The target was a ParB/Sulfiredoxin domain-containing protein from Devosia.

Target sequence: MIELPPAIEEYWYAFDWNVEALWALDLPSEAFPIDKLLWHLDVPLWELDGHRYALTPRQVLRSPYRYDKEYRRVRAASLVFPIEITRLKGRWLILDGVHRMTRAHEDGHEEIFVRKVPRKLIR

Starting nanobody sequence: DVQLVESGGGVVQPGGSLRLSCVASGYTVSKMNMGWYRQAPGKEREKVAHIYVRGSTDYADSAKGRFTISRDESKNTVYLQMNSLRPEDTAAYYCRAELPFGLYDYWGQGTLVTVSS

Computed backbone of the complex, before any changes:
Amino acid sequence: MIELPPAIEEYWYAFDWNVEALWALDLPSEAFPIDKLLWHLDVPLWELDGHRYALTPRQVLRSPYRYDKEYRRVRAASLVFPIEITRLKGRWLILDGVHRMTRAHEDGHEEIFVRKVPRKLIR
Amino acid sequence: DVQLVESGGGVVQPGGSLRLSCVASGYTVSKMNMGWYRQAPGKEREKVAHIYVRGSTDYADSAKGRFTISRDESKNTVYLQMNSLRPEDTAAYYCRAELPFGLYDYWGQGTLVTVSS
């Protein structure tokens, strides 16, 4: 049974988005403090053994040999492109780019390039 | 796990209509982004219509004004109403479901639509 993490479920139903629609938007890129995004490390956003939403980015970073498939995706994530974020109820939510944020964190970056997506543009 | 089963394809003359159905299991259609795609022989798969979780819709230019995507939560089904069909609409039609933060989507097996005189 698929169950969205509670931390993400609120945002999924608050407005409509998908990755393709976000990439079509013409938004400026800006440097952004990664500390505001680190809460995503503790949300089970990734798949484990065929089960969606069962593996956190922090688990992957702490046991890269155990979670080799997902860790390779973290290391392969390109930091050339900014990630997409939006603000809701006092938090910054990553709409796309969790692997890139996770890599930037592991590499010791204090900032990451983002595109801030206004609520009006994602419905 | 999410499974999608399309039906409603067939042979129809130009100007005719068909309604495609996509029955989902494993998750509720109104809690996923749902879409219809098509692939003609020798061509790449292309978007036809999309309905987001909150009900907003998006159509390819080739479908606007002729096709309507809708859903029925009580039957856990997504529909594509296709009107004013043309020979260039001939393709296999696929249902797609999307959840956030996934590296892959769910796809149905496809249903064939043939528009010929």

All structures and binding outcomes described here were predicted by computer rather than measured.

## Step 1

The starting binder received R54Y, P100R and Y106N. Its R54 had lain along target Y13–D16, P100 against target L4, I8 and W12, and Y106 had hydrogen-bonded to target R52. Predicted affinity fell sharply. No reliable pose emerged, possibly because a charged arginine was ill suited to the nonpolar surface around P100.

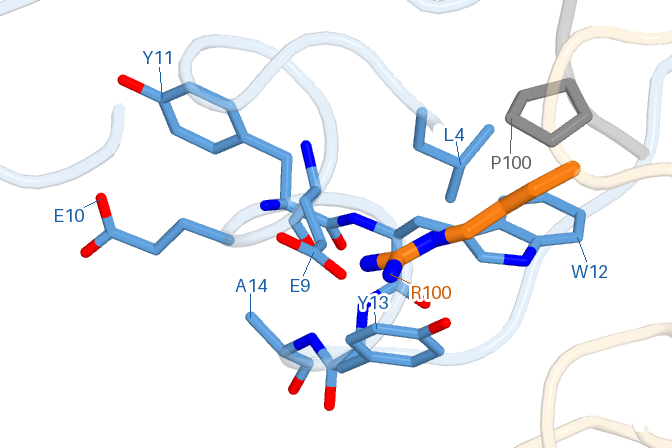
P100R overlaid on the earlier pose near target L4, W12 and Y13, with the old side chain gray, the new one orange and target residues blue. The close-ups each come from a single predicted structure, whose polar contacts are dashed; a bond that most other predictions lack is treated as absent in the text.

## Step 2

Y27F, V53Q, E98D and Y104R changed residues that had touched, respectively, target I2, W12/Y13/D16, N18 and, faintly, E47/R52. The binder ended up binding far worse in the prediction. It could not be placed with confidence, so no contact explained the loss.

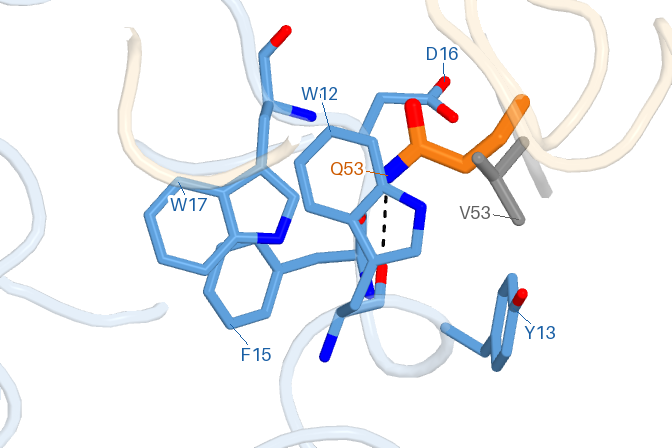
V53Q beside target W12, Y13 and D16.

## Step 3

D58E altered a residue without stable target contacts, while F101I replaced a CDR3 ring resting on target I8, L45, I94 and V98. This binder was expected to bind more avidly than the starting design and became the incumbent. The pose shifted: I101 met target W12, L45 and Y53, and binder K31 moved its backbone hydrogen bond from target W12 to Y13. Since E58 remained unengaged, the smaller, branched isoleucine was the likelier cause.

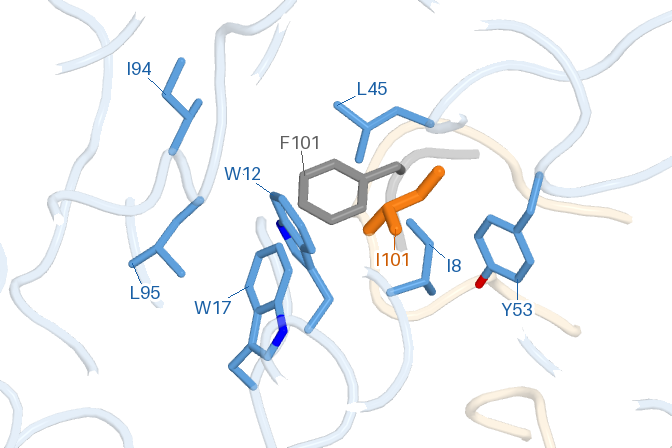
F101I among target I8, W12, L45 and Y53.

## Step 4

This step combined Y52S, E98H, P100R and Y106L. Binder Y52 had covered target D16–N18, E98 had grazed N18, P100 had contacted Y13 and W17, and Y106 had hydrogen-bonded to E47. Modelled affinity dropped far below the incumbent's. No dependable complex formed, perhaps because serine could not replace the tyrosine's packing, or because CDR3 needed proline's rigidity.

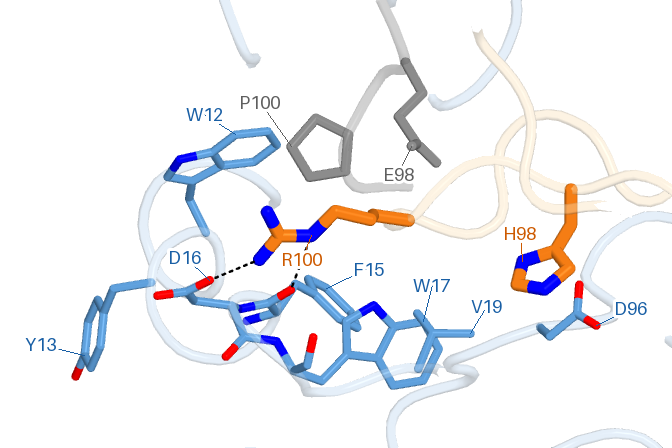
P100R and E98H near target W12, Y13 and W17.

## Step 5

Y27S, S56V, Y104F and Y106V replaced residues contacting target I2/R52, D16, W46/E47 and E47, respectively. Predicted binding ended up much worse. The pose was uncertain, but hydroxyls able to bond to target D16 and E47 had been removed, along with the ring at binder position 27, and either loss may have mattered.

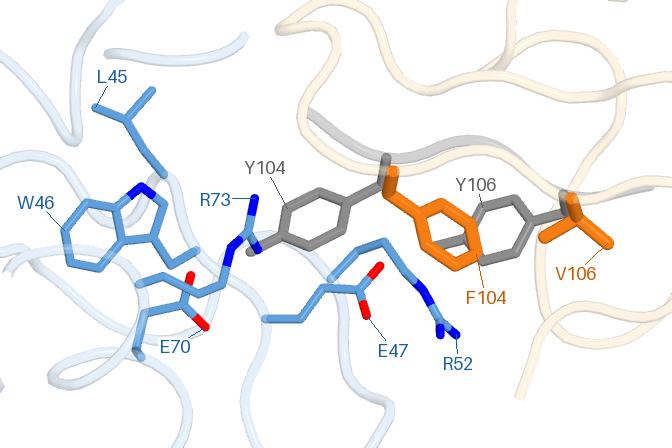
Y104F and Y106V superimposed on the earlier pose beside target W46, E47 and R52.

## Step 6

The mutations were K31T, R54G, Y104R and Y106F. Binder K31 had rested on target L4 and Y13, R54 on A14–D16, and both tyrosines had hydrogen-bonded to target E47. The variant was expected to bind far less avidly than the incumbent. Its placement was unresolved, though glycine plausibly forfeited the packing that R54 had supplied.

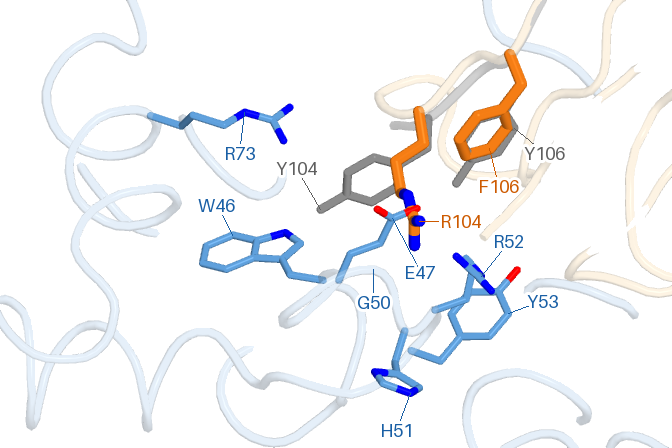
Y104R and Y106F laid over the earlier pose near target W46, E47 and R52.

## Step 7

T28A was paired with R54F. Binder T28 had only brushed target I2, whereas R54 had lain along target A14–D16 and hydrogen-bonded to the A14 backbone. Computed affinity fell steeply, and no credible pose remained. R54F was the stronger suspect, because a phenyl ring cannot donate a hydrogen bond to a backbone carbonyl.

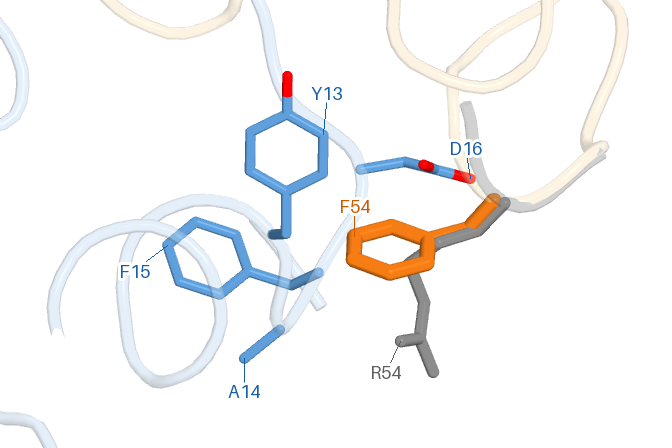
R54F overlaid on the earlier pose along target Y13–D16.

## Step 8

Y52F and V53A changed CDR2 residues on target D16–N18 and Y13, while L99F and I101F changed CDR3 residues on target R52/Y53 and W12/L45/Y53. The binder was predicted to bind much worse. No trustworthy pose was found; two added rings may have crowded CDR3 against target Y53.

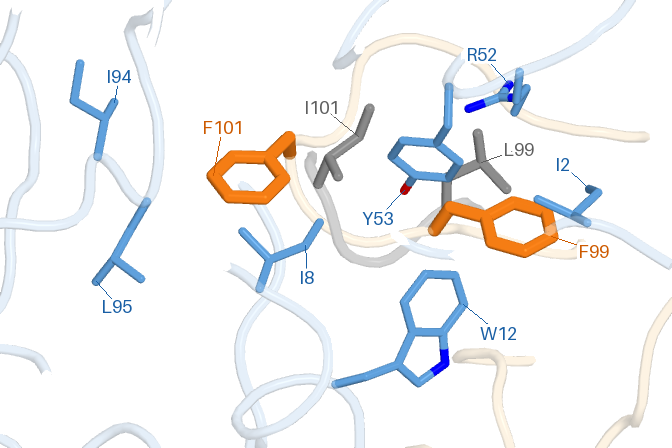
I101F and L99F near target W12, R52 and Y53.

## Step 9

H50Y, Y52F, E98Q and Y104F came together. Binder H50 had lacked a steady partner, Y52 had hydrogen-bonded to target N18, E98 had grazed that residue, and Y104 had engaged target W46 and E47. The variant was expected to bind more avidly and became the incumbent.

Q98 hydrogen-bonded to target E20, Y50 brushed N18, F52 still covered D16–N18, and F104 lay on E47 and R52. The binder's G55 backbone also bonded to target D16. Removing a negative charge near target E20 may have helped, although that mutation was not isolated.

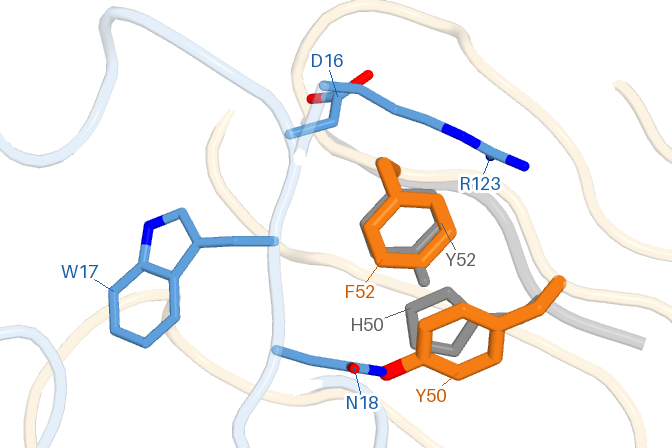
Y52F and H50Y beside target D16, W17 and N18.

## Step 10

T57D changed a residue grazing target R123, and I101W one nestled among target W12, W17, L45 and Y53. Predicted affinity fell far below the incumbent's. D57 remained peripheral, while W101 reached target V98 but lost W17 and Y53, and binder L99 left target R52. Tryptophan was probably too bulky to sit as isoleucine had.

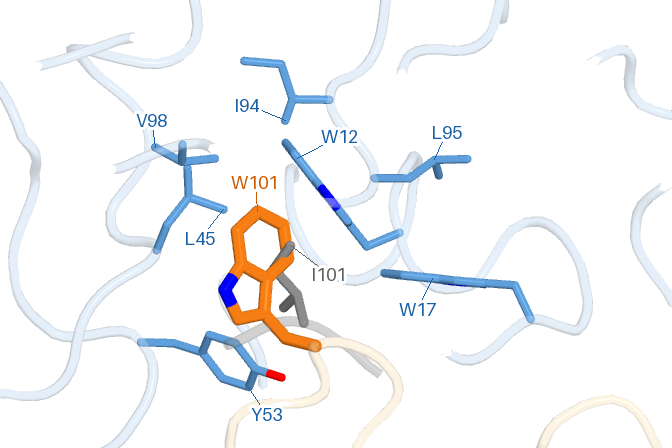
I101W among target W12, W17, L45, Y53 and V98.

## Step 11

R54I and G55H altered neighbouring CDR2 residues whose backbones had both bonded to target D16, with R54 also holding target A14. Modelled binding ended up far worse, without a reliable pose. Isoleucine lacked arginine's side-chain donors, and histidine may have strained a turn suited to glycine.

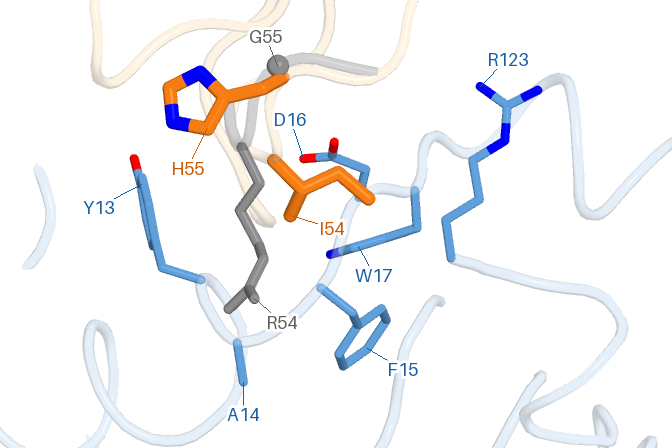
R54I and G55H superimposed on the earlier pose near target A14, D16 and R123.

## Step 12

F52K, E58Q and L99V replaced residues touching target D16–N18, R123 (lightly) and R52/Y53, respectively. This binder was expected to bind much less avidly. Its position was indeterminate, but exchanging a flat ring for a flexible lysine plausibly cost packing around target W17.

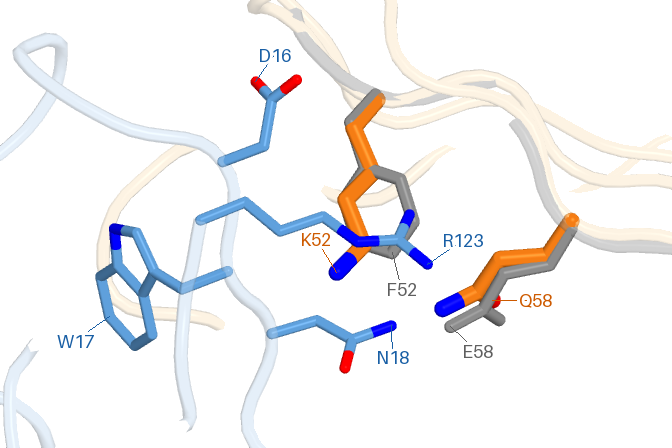
F52K and E58Q laid over the earlier pose beside target D16–N18 and R123.

## Step 13

The mutations were G26L, F52Y and L103A. Of the original residues, only F52 had made steady contact, on target D16–N18. Predicted affinity rose, and the variant became the incumbent.

L26 packed against target I2, and their backbones hydrogen-bonded. Y52 lay on target D16, W17 and R123, while A103 stayed unengaged. Binder Y27 gained target L4 and R52, and Y50 bonded to target N18, although binder V53 and G55 lost backbone bonds to target D16. A firmer CDR1 hold on the target's N-terminus was a plausible, unisolated cause.

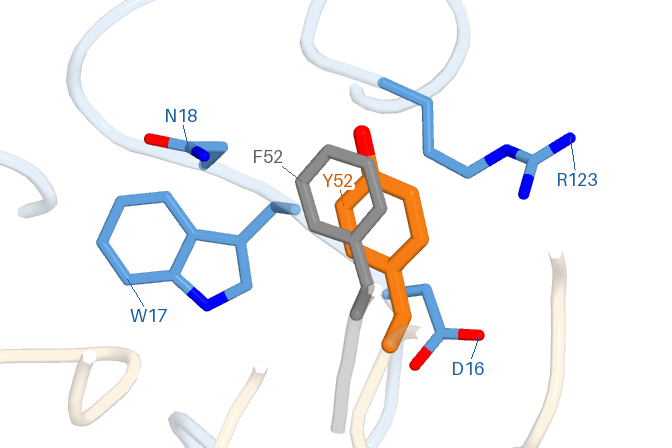
F52Y beside target D16, W17, N18 and R123.

## Step 14

Y27W, Q98T and I101L were introduced. Binder Y27 had rested on target I2, L4 and R52, Q98 had bonded to N18, and I101 had contacted I8, W12, W17, L45 and Y53. Computed binding ended up far worse. W27 added target Y53, but L101 lost I8 and Y53, and neither T98 nor binder Y50 bonded to target N18. Poorer hydrophobic fit and lost hydrogen bonds may both have contributed.

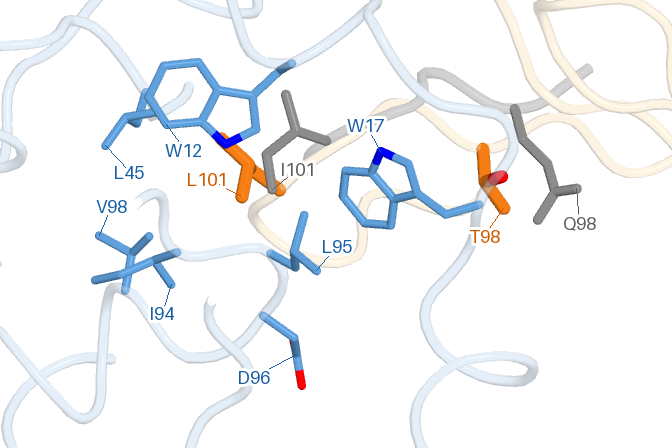
I101L and Q98T near target W12, W17 and L45.

## Step 15

L26M and Q98L changed the binder's partners for target I2 and N18. The variant was expected to bind far less avidly than the incumbent. M26 preserved leucine's contacts, but L98 disengaged, binder Y50 again lost target N18, and Y52 left target R123. This pointed to Q98L, which removed a hydrogen-bonding amide from a polar site.

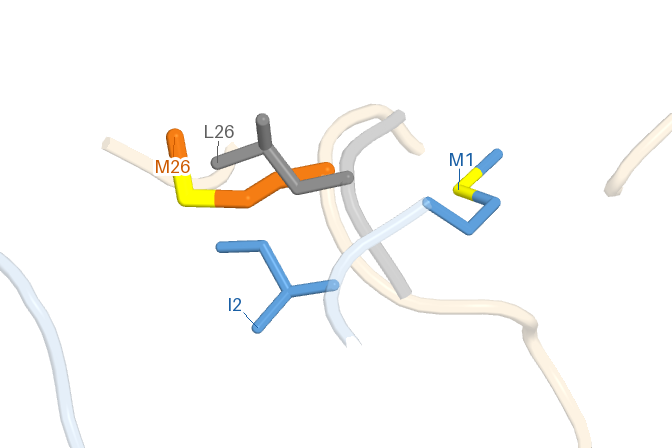
L26M beside target M1 and I2.

## Step 16

L26K, Y52G and S56N were combined. Binder L26 had held target I2, Y52 had covered target D16, W17 and R123, and S56 had hydrogen-bonded to D16 and R123. Modelled affinity fell sharply. No convincing pose remained, and loss of the ring at position 52 was one possible reason.

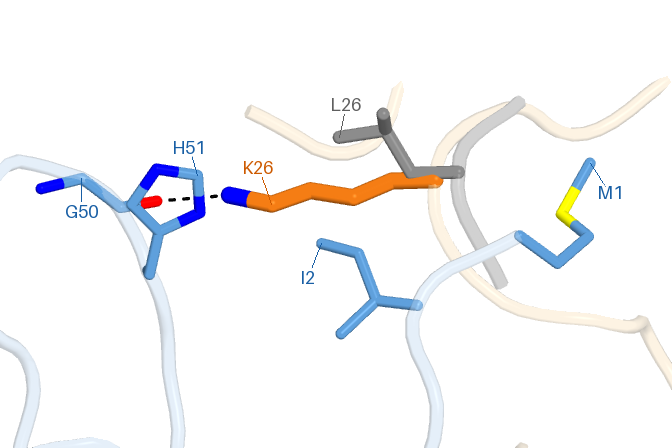
L26K near target M1, I2, G50 and H51.

## Step 17

This step introduced T28Y, N33I, Q98E and F104Y. Binder T28 had grazed target M1, N33 had bonded to the W17 backbone, Q98 had bonded to N18, and F104 had lain on R52 and Y53. The binder was predicted to bind much worse.

Y28 packed against target M1 and Y104 against E47 and R52, but I33 and E98 kept only glancing contacts. Binder E58 gained a salt bridge to target R123, whereas R96 lost its bridge to target E20 and Y50 its bond to N18. The polar losses apparently outweighed the gains.

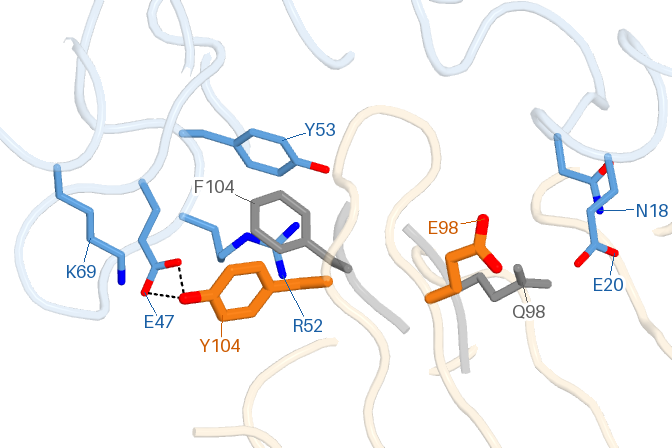
F104Y and Q98E near target N18, E20, E47 and R52.

## Resulting design

The best design came from step 13 and was predicted to bind far better than the start. It carried G26L, H50Y, D58E, E98Q, F101I, L103A and Y104F, with position 52 restored to tyrosine.

Final sequence: DVQLVESGGGVVQPGGSLRLSCVASLYTVSKMNMGWYRQAPGKEREKVAYIYVRGSTEYADSAKGRFTISRDESKNTVYLQMNSLRPEDTAAYYCRAQLPIGAFDYWGQGTLVTVSS

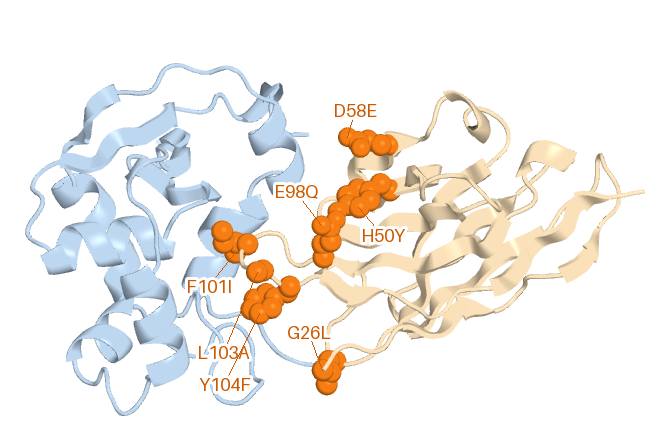
The final complex, with the target pale blue, the binder pale orange and side chains differing from the start as orange spheres.

Because mutations always came in groups, preferences at single positions remained inferences. The predictions favored isoleucine at binder position 101, against target I8, W12, W17, L45 and Y53, supported by L99, P100 and F104. In CDR1 they favored a nonpolar residue at 26 and tyrosine at 27, against the target's N-terminus.

Along target A14–E20, they favored an aromatic ring at binder position 52 surrounded by polar partners: R54 and N33 for the target backbone, S56 for target D16, Y50 and a neutral Q98 for target N18, and R96 for target E20. They disfavored variants that replaced R54, put arginine at 100 or 104, removed the ring at 52, exchanged I101 for leucine or an aromatic residue, or traded Q98 for a shorter, nonpolar or acidic side chain.